Designing a minibinder for an Acinetobacter DUF3037 protein

The binder covers a largely helical patch of a DUF3037 domain-containing protein from Acinetobacter, where hydrophobic side chains lie among acidic and polar ones, with loops alongside. It is a 64-residue minibinder that meets this surface with two helices. All structures and binding changes here are computed, and none is confirmed by measurement.

Target: MSNLYIVENSQNQRLLRGEWSLIQWNPDIATEELLNIGVALNIEGELQFKMLDYFERLTCLFDESVVQHLQDVIELSEHALKNNCTNFSDQIVWKTKGNTKGSSESEILDRLYNRVITLGKPCQNKNVIRHEFKVVHSNALINRITKNLRDSFKNEENLLRFLPSEKYIQHQDDSFLVPLRSEKAFGSIVSVVSSNTDKIKANYLTNVNDLKTAAIIENKEPTFFVLTPSDDELNKLDSNRADQIDSLIESLNRKQEQQGIKIESEYSEEVLKDKMAWWARRQVEAA

Starting binder: SEEEMRKALFALYQQLKRIDILFQMGDTTLEQGGTDDQYEFVSNFNRMLDKRKARIEAKIRRLQ

A model of the two together, with the target as the first chain:
């Protein structure tokens, strides 16, 4: 809870004394053995702890789903312990190890941690396991999907007119990418199938801002089609990276919906194409 | 192959079991006297767990 005992009890360099415990994790699936994941120090009934916070060695030994689970267990355990909750999981085993002493609670915890938490020490990085994430580039997607739509509309001239050969609208000195255009509505498309969150944000905002601006200028209803990574592609990344990408895309979509942009989001290019075809058919019916 | 598919399904069900353990940990901490900070933390954590669970369940459906 607090290090106030050190401040309250010492005007000089007196040694603190306490009882320490090893905190171990008992996984059901990844190993048959208890893993050292932290140390605890009890001084006059006040509990302090230091938990595993470096996971690179674990990723060398275990698959990413197991490492992510342990990270979650530790995060929940730390929050529970800070709130004086002690019996929160059958997976956590406490082993009292005996007495210890030192100059401060943090010095004692750091020393004990470094002695017994060997999985928390950095390892020499060589040949990290690579997952082959397949990027879908937006320009390639736009060209391919509009071609496939035109092929689907081959004998339907009333639909083909919504897919103009010139994808850009010129206004003054500016160009705006708007591949789908009808009397009432504009549509555009982006791929956010990337493992790079900066590229996801840049591609998304560039295309949606072109659509929004053109739609305001021409008084059109905007629809934005978004190709997202599938769960299969996200699973090639570690769970923290996958969660970051998922959260970013969700946040981007939500912000545009709050501004009145209709978002159609899919992980399948074929399903996204079908949604764009449906959009086009609705334009004919509305006319 | 069938053996690769069976191993993948087994691993996915193990991931679901781990997620259930995390839900149980959150519930247990709240039962021991949750503060407003603890309720907010567990709520946010559970929202993340729900998203992971949905992704895993979708993968299972695609393999079956």
């Amino acid at each position: 809870m607090s290090n106030l005992y050190i401040v309250e009890n010492s005007q000089n360099q007196r040694l603190l004394r306490g009882e320490w415990s090893l905190i171990q994790w008992n996984p059901d699936i990844a190993t048959e053995e208890l893993l050292n994941i932290g140390v605890a120090l009890n001084i006059e009934g006040e509990l302090q702890f230091k938990m595993l916070d470096y996971f690179e060695r674990l990723t060398c030994l275990f698959d990413e789903s197991v490492v992510q689970h342990l990270q979650d267990v530790i995060e929940l355990s730390e929050h529970a312990l800070k709130n004086n909750c002690t019996n929160f999981s059958d997976q956590i085993v406490w082993k009292t190890k005996g007495n210890t002493k030192g100059s401060s609670e943090s010095e004692i915890l750091d020393r004990l941690y470094n002695r017994v938490i060997t999985l928390g020490k950095p390892c020499q990085n060589k040949n990290v396991i690579r997952h082959e994430f397949k990027v879908v580039h937006s320009n390639a997607l736009i060209n391919r999907i509009t071609k496939n739509l035109r092929d689907s509309f081959k004998n339907e001239e009333n639909l083909l007119r919504f897919l103009p050969s010139e994808k850009y609208i010129q206004h003054q000195d500016d160009s705006f990418l708007v591949p789908l255009r009808s009397e009432k509505a504009f549509g555009s498309i982006v791929s956010v199938v990337s493992s790079n969150t900066d590229k996801i944000k840049a591609n998304y905002l560039t295309n949606v801002n072109d659509l929004k601006t053109a739609a305001i200028i021409e008084n059109k209803e905007p629809t934005f089609f978004v190709l997202t990574p599938s769960d299969d592609e996200l699973n090639k990344l570690d769970s923290n990276r996958a969660d970051q990408i998922d959260s970013l895309i969700e946040s981007l979509n939500r912000k545009q919906e709050q501004q009145g942009i209709k978002i159609e989001s899919e992980y399948s290019e074929e399903v996204l194409k079908d949604k764009m075809a449906w959009w086009a058919r609705r334009q004919v019916e509305a006319a | 192959s069938e053996e690769e598919m069976r191993k993948a399904l087994f691993a996915l069900y193990q991931q679901l079991k781990r997620i259930d353990i995390l839900f149980q940990m959150g519930d247990t901490t709240l039962e021991q006297g949750g503060t407003d900070d603890q309720y907010e933390f567990v709520s946010n954590f559970n929202r993340m767990l729900d998203k992971r669970k949905a992704r895993i369940e979708a993968k299972i459906r695609r393999l079956q």

Every mutation is in the binder. Each mutant is compared with the parent sequence, the best design up to that point.

1. Q: Arg18, in the binder's first helix, hydrogen-bonds to target Ser65 and lies against His69; binder loop residue Gln32 touches target Cys85 and hydrogen-bonds to the Asn87 backbone. How does R18V/Q32D change binding? A: It sharply erodes predicted binding, and no reliable pose emerges. Shorter side chains may miss those hydrogen-bond partners, but the two effects cannot be separated.

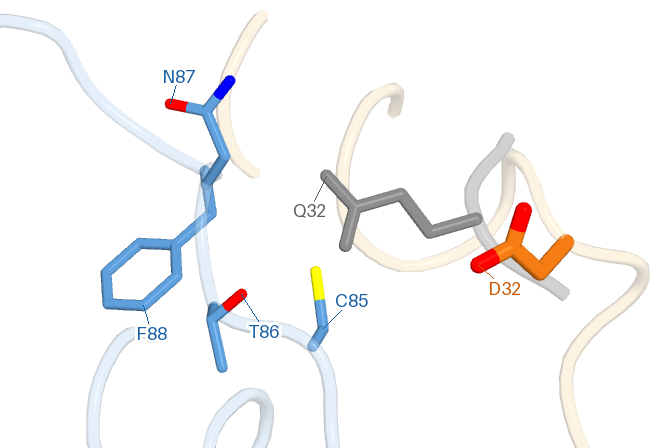
Q32D near target Cys85, Asn87 and Phe88, with the old side chain gray, the new one orange and target residues blue. Each close-up shows one of several predicted models, with close polar atoms joined by dashes; the text goes by what most predictions agree on, which may be fewer bonds.

2. Q: Binder Leu22, in the first helix, rests on target His69, Asp72, Val73 and Leu76; Arg55, in the second, forms salt bridges with target Asp243 and Asp246. Is L22M/R55H worth making? A: Probably not; binding is predicted to fall steeply. The binder has no convincing placement. Flexible methionine may fit less snugly, and histidine is usually uncharged; either could be responsible.

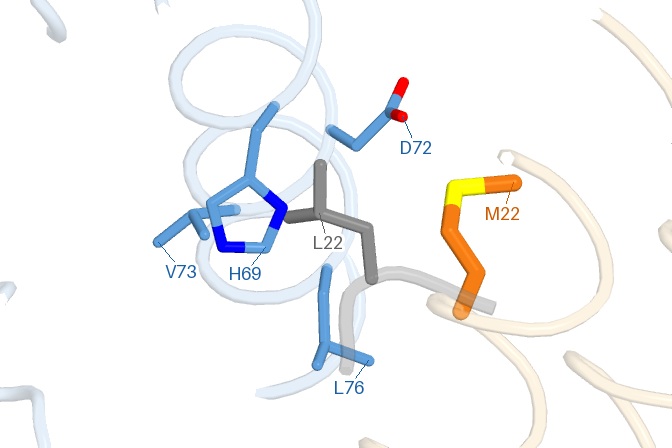
L22M beside target His69, Asp72, Val73 and Leu76.

3. Q: Binder Gln15, in the first helix, touches target Ser65. Does Q15Y weaken or strengthen binding? A: It greatly weakens predicted binding. The pose becomes uncertain, perhaps because a rigid aromatic ring is too bulky here.

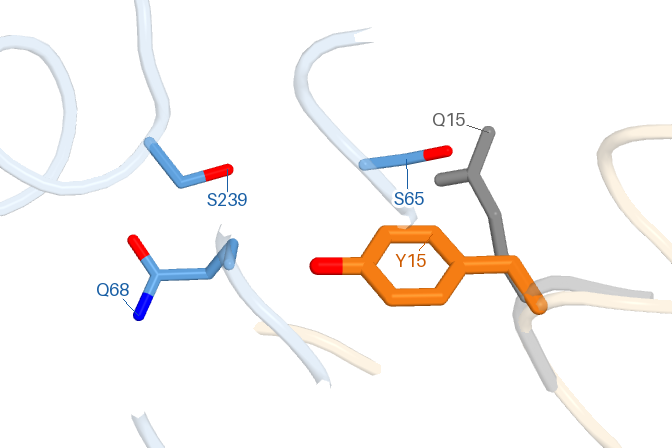
Q15Y near target Ser65, Gln68 and Ser239.

4. Q: Is R18T/L22R, replacing the binder's hydrogen-bond partner for target Ser65 and its leucine against Val73 and Leu76, harmful or helpful? A: Very harmful in the prediction, which finds no dependable pose. Threonine has little reach and arginine brings charge to a partly hydrophobic spot, so both may contribute.

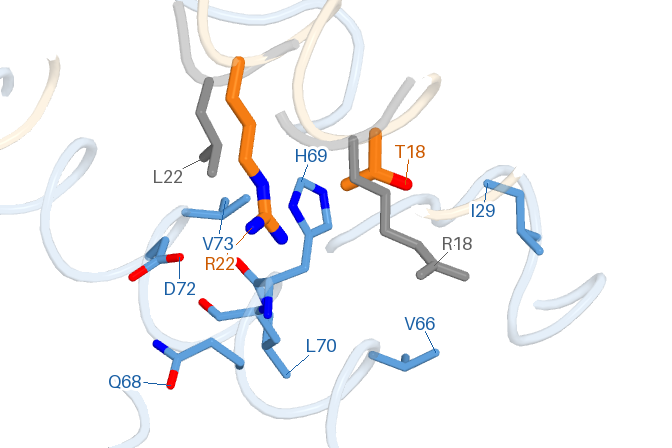
R18T/L22R near target Val66, His69, Asp72 and Val73.

5. Q: Binder Arg52, in the second helix, lies against target Gln68 and pairs with Asp72 and Asp243. Is R52T predicted to be the better binder? A: No, predicted far worse, with no settled pose. Short, neutral threonine cannot form salt bridges, suggesting that this charge pairing helps anchor the binder.

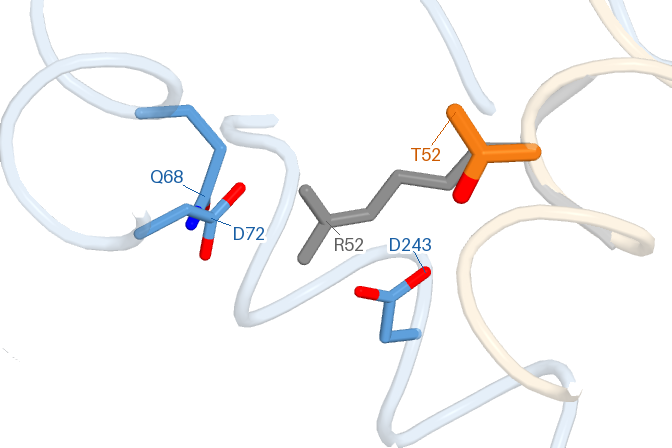
R52T near target Gln68, Asp72 and Asp243.

6. Q: Binder Met48, in the second helix, only grazes target Asp72 and Asp243. What does M48R do to binding? A: It greatly boosts predicted binding. Arg48 forms a salt bridge with target Glu75, while binder Thr29 gains contact with target Phe88 and binder Leu22 leaves Leu76. A positive charge probably suits these acidic surroundings better than methionine does. This mutant becomes the parent sequence.

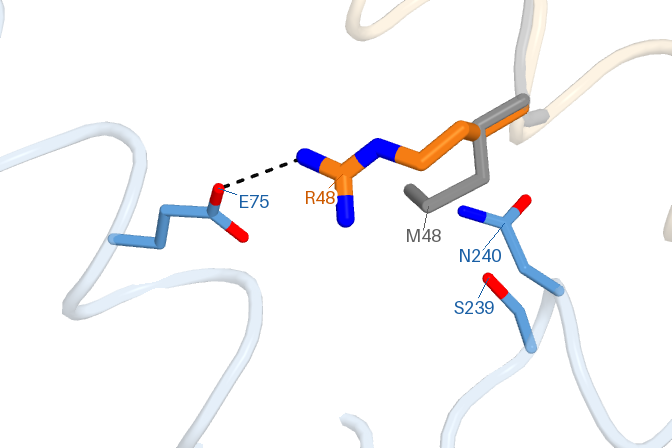
M48R near target Glu75, Ser239 and Asn240.

7. Q: Binder Arg18 still hydrogen-bonds to target Ser65 and leans on His69. Is R18S worthwhile? A: Probably not; binding is predicted to fall. Ser18 keeps the His69 contact but loses the hydrogen bond, apparently lacking the reach.

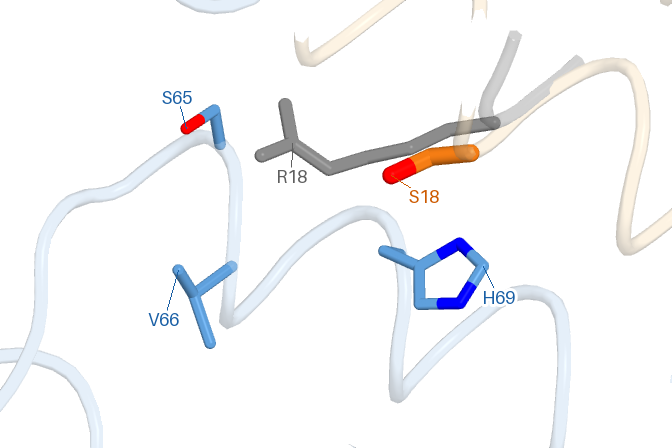
R18S near target Ser65, Val66 and His69.

8. Q: Binder Leu22 contacts target His69, Asp72 and Val73, and binder Arg48 pairs with Glu75. Does L22F/R48I weaken or strengthen binding? A: It weakens predicted binding severely, leaving the pose in doubt. Isoleucine cannot keep the salt bridge, and phenylalanine may add crowding, though neither is tested alone.

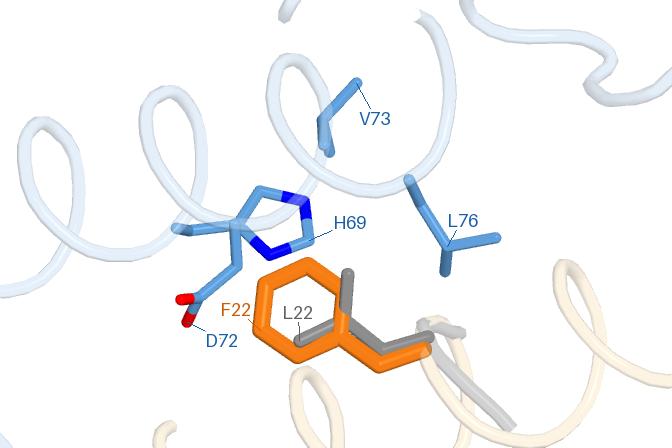
L22F beside target His69, Asp72, Val73 and Leu76.

9. Q: Binder Leu12, in the first helix, has no lasting target contact. Is L12M harmful or helpful? A: Neither; it is predicted to be roughly neutral, and the parent sequence stays. Met12 also makes no lasting contact. The pose shifts and binder Arg55 loses its salt bridges to target Asp243 and Asp246, suggesting that these are dispensable here.

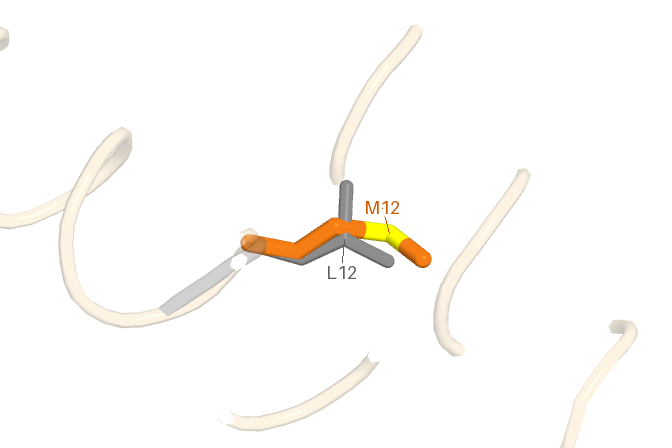
L12M, with no target residue close enough to be drawn.

10. Q: Is R18P, at the binder position that meets target Ser65 and His69, predicted to bind better? A: No, predicted much worse. Pro18 touches His69 only, and hydrogen bonds from binder Thr35 to target Asn83 and from binder Asp37 to His79 disappear. Proline probably distorts the helix, which could explain why it costs more than serine.

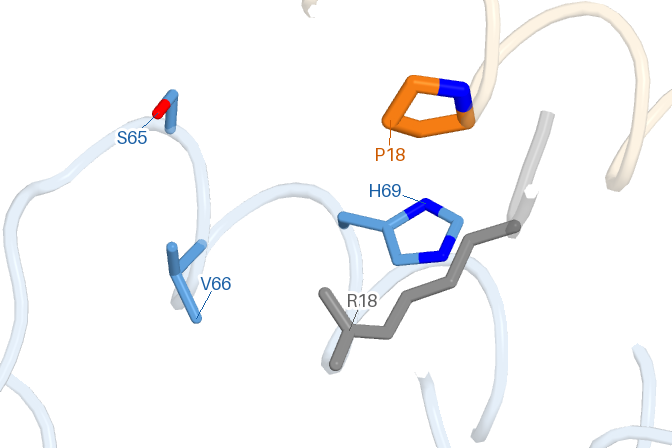
R18P near target Ser65, Val66 and His69.

11. Q: Binder Thr28, late in the first helix, rests on target Phe88, and binder Gln32 engages Cys85 and the Asn87 backbone. How does T28P/Q32K change binding? A: It heavily erodes predicted binding. Pro28 scarcely reaches Phe88, and Lys32 keeps only Cys85. Binder Thr29 also leaves Phe88, and binder Thr35 and Asp37 lose their target hydrogen bonds. Proline may disturb the helix end, but lysine could share the blame.

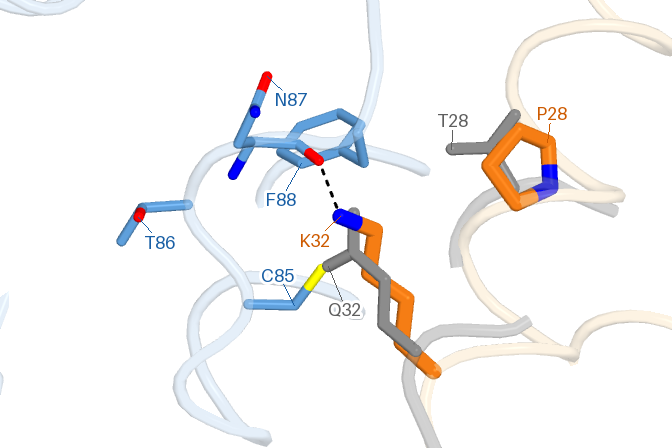
T28P/Q32K near target Cys85, Asn87 and Phe88.

12. Q: Binder Phe45, in the second helix, lies across target Asp72, Glu75 and Leu76. Is F45Y worth it? A: Probably not; a large drop in binding is predicted. Tyr45 keeps those contacts and hydrogen-bonds to Asp72. Binder Leu22 and Gln38 gain packing, while binder Thr29 loses target Phe88 and Asp37 loses His79. These contacts do not readily explain so large a drop; burying a polar hydroxyl may be costly.

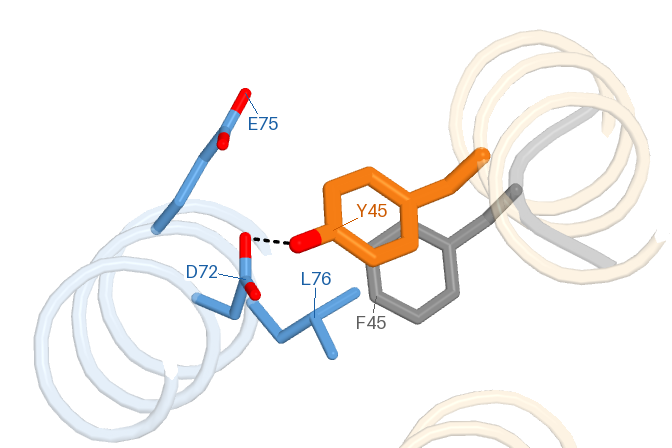
F45Y beside target Asp72, Glu75 and Leu76.

13. Q: Binder Arg18 meets target Ser65 and His69, and Gln38, in the second helix, hydrogen-bonds to target His79 and Asn83. Does R18P/Q38N weaken or strengthen binding? A: It markedly weakens predicted binding. Pro18 keeps only His69 and Asn38 only His79. The pose shifts, and binder Ile21, Thr29 and Asp37 lose contacts. R18P alone is already very costly, so the share due to Q38N is unclear.

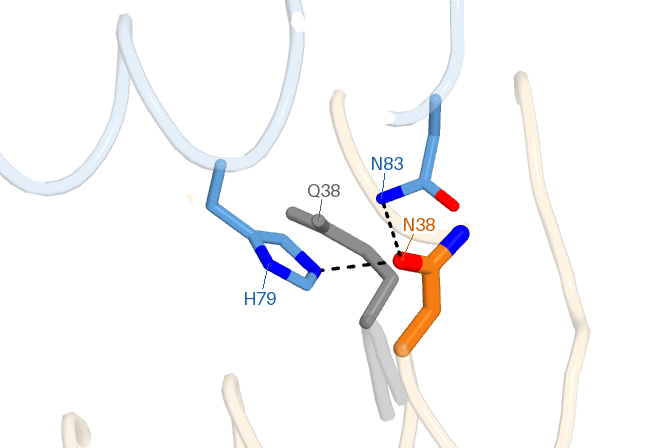
Q38N near target His79 and Asn83.

14. Q: Is F45E, replacing the binder ring that covers target Asp72, Glu75 and Leu76, harmful or helpful? A: It is predicted to be very harmful, with no trustworthy pose. Glutamate probably repels the target's acids and covers Leu76 poorly. Like tyrosine, it adds polarity where a nonpolar ring seems preferred.

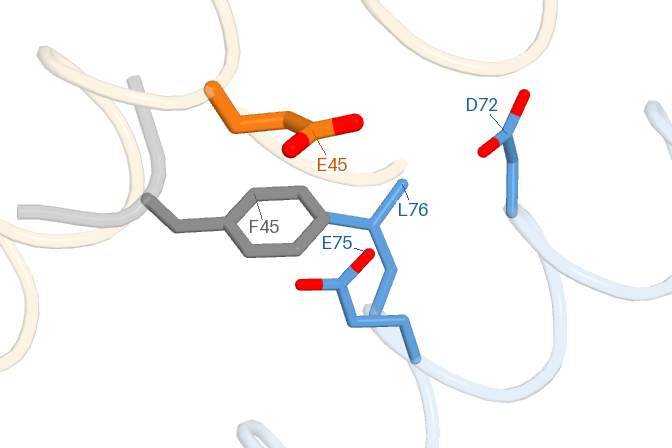
F45E beside target Asp72, Glu75 and Leu76.

15. Q: Binder Phe41, in the second helix, sits on target Glu75, Leu76 and His79. Is F41Y predicted to be the better binder? A: No, predicted worse. Tyr41 hydrogen-bonds to Glu75 and still touches His79, but leaves Leu76. Binder Leu22 and Gln38 gain packing, while binder Thr35 and Asp37 lose their target hydrogen bonds. The new bond apparently fails to repay these losses.

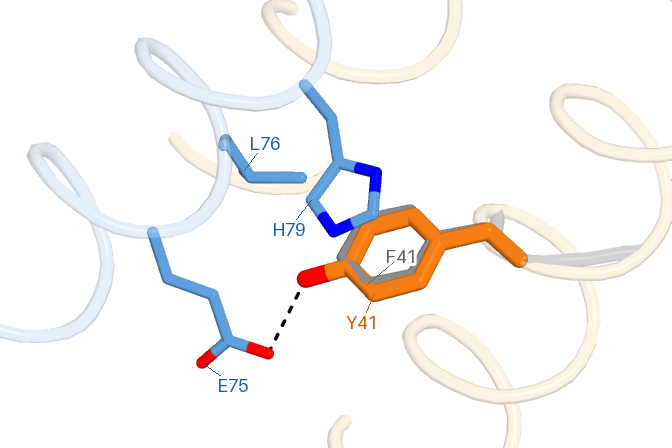
F41Y beside target Glu75, Leu76 and His79.

16. Q: In the binder's first helix, Gln14 has no persistent target contact and Thr29 touches target Ala80 and Phe88. How does Q14L/T29Y change binding? A: It boosts predicted binding. Leu14 makes no persistent contact either. Tyr29 lies against target His79, Ala80 and Cys85 and hydrogen-bonds to Asn83 and to His79, including its backbone. The pose shifts: binder Gln38 packs against His79, Ile21 leaves His69, and Gln32 releases Cys85 and Asn87. Tyrosine's broad ring and hydroxyl plausibly drive the gain, though neither mutation is tested alone. Both are kept.

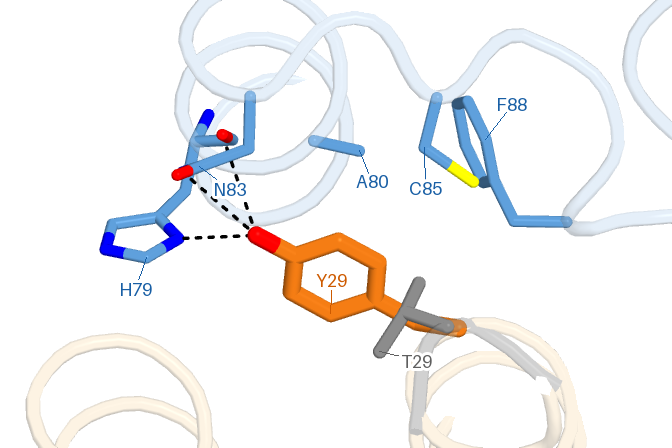
T29Y among target His79, Ala80, Asn83, Cys85 and Phe88.

The best design is Q14L/T29Y/M48R, predicted to bind far better than the starting binder, with a confidently modelled interface.

Final binder: SEEEMRKALFALYLQLKRIDILFQMGDTYLEQGGTDDQYEFVSNFNRRLDKRKARIEAKIRRLQ

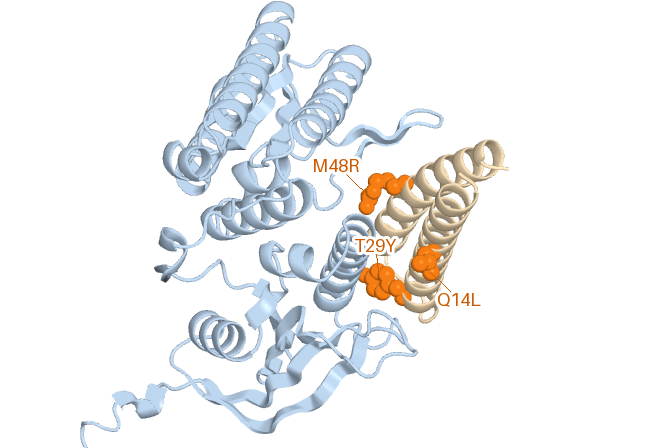
The final complex, with the target pale blue, the binder pale orange and side chains that differ from the start as orange spheres.

What does this target want from a binder? The predictions favor a hydrophobic center, with binder Leu22, Met25, Phe41 and Phe45 covering the area around target Val73 and Leu76, although Met25 is never varied and Leu22 only in pairs. They favor long, positive side chains beside it: binder Arg48 for target Glu75, Arg52 for Asp72, and Arg18 for its hydrogen bond to Ser65. Near target His79 and Asn83, they favor tyrosine at binder position 29, tested only alongside Leu14, with binder Asp37 and Gln38 adding polar contacts and packing.

The predictions disfavor helix prolines, short side chains at binder positions 18 and 52, tyrosine at 15, an acid at 45, and hydroxyls on the rings at 41 and 45, even when these make a new hydrogen bond.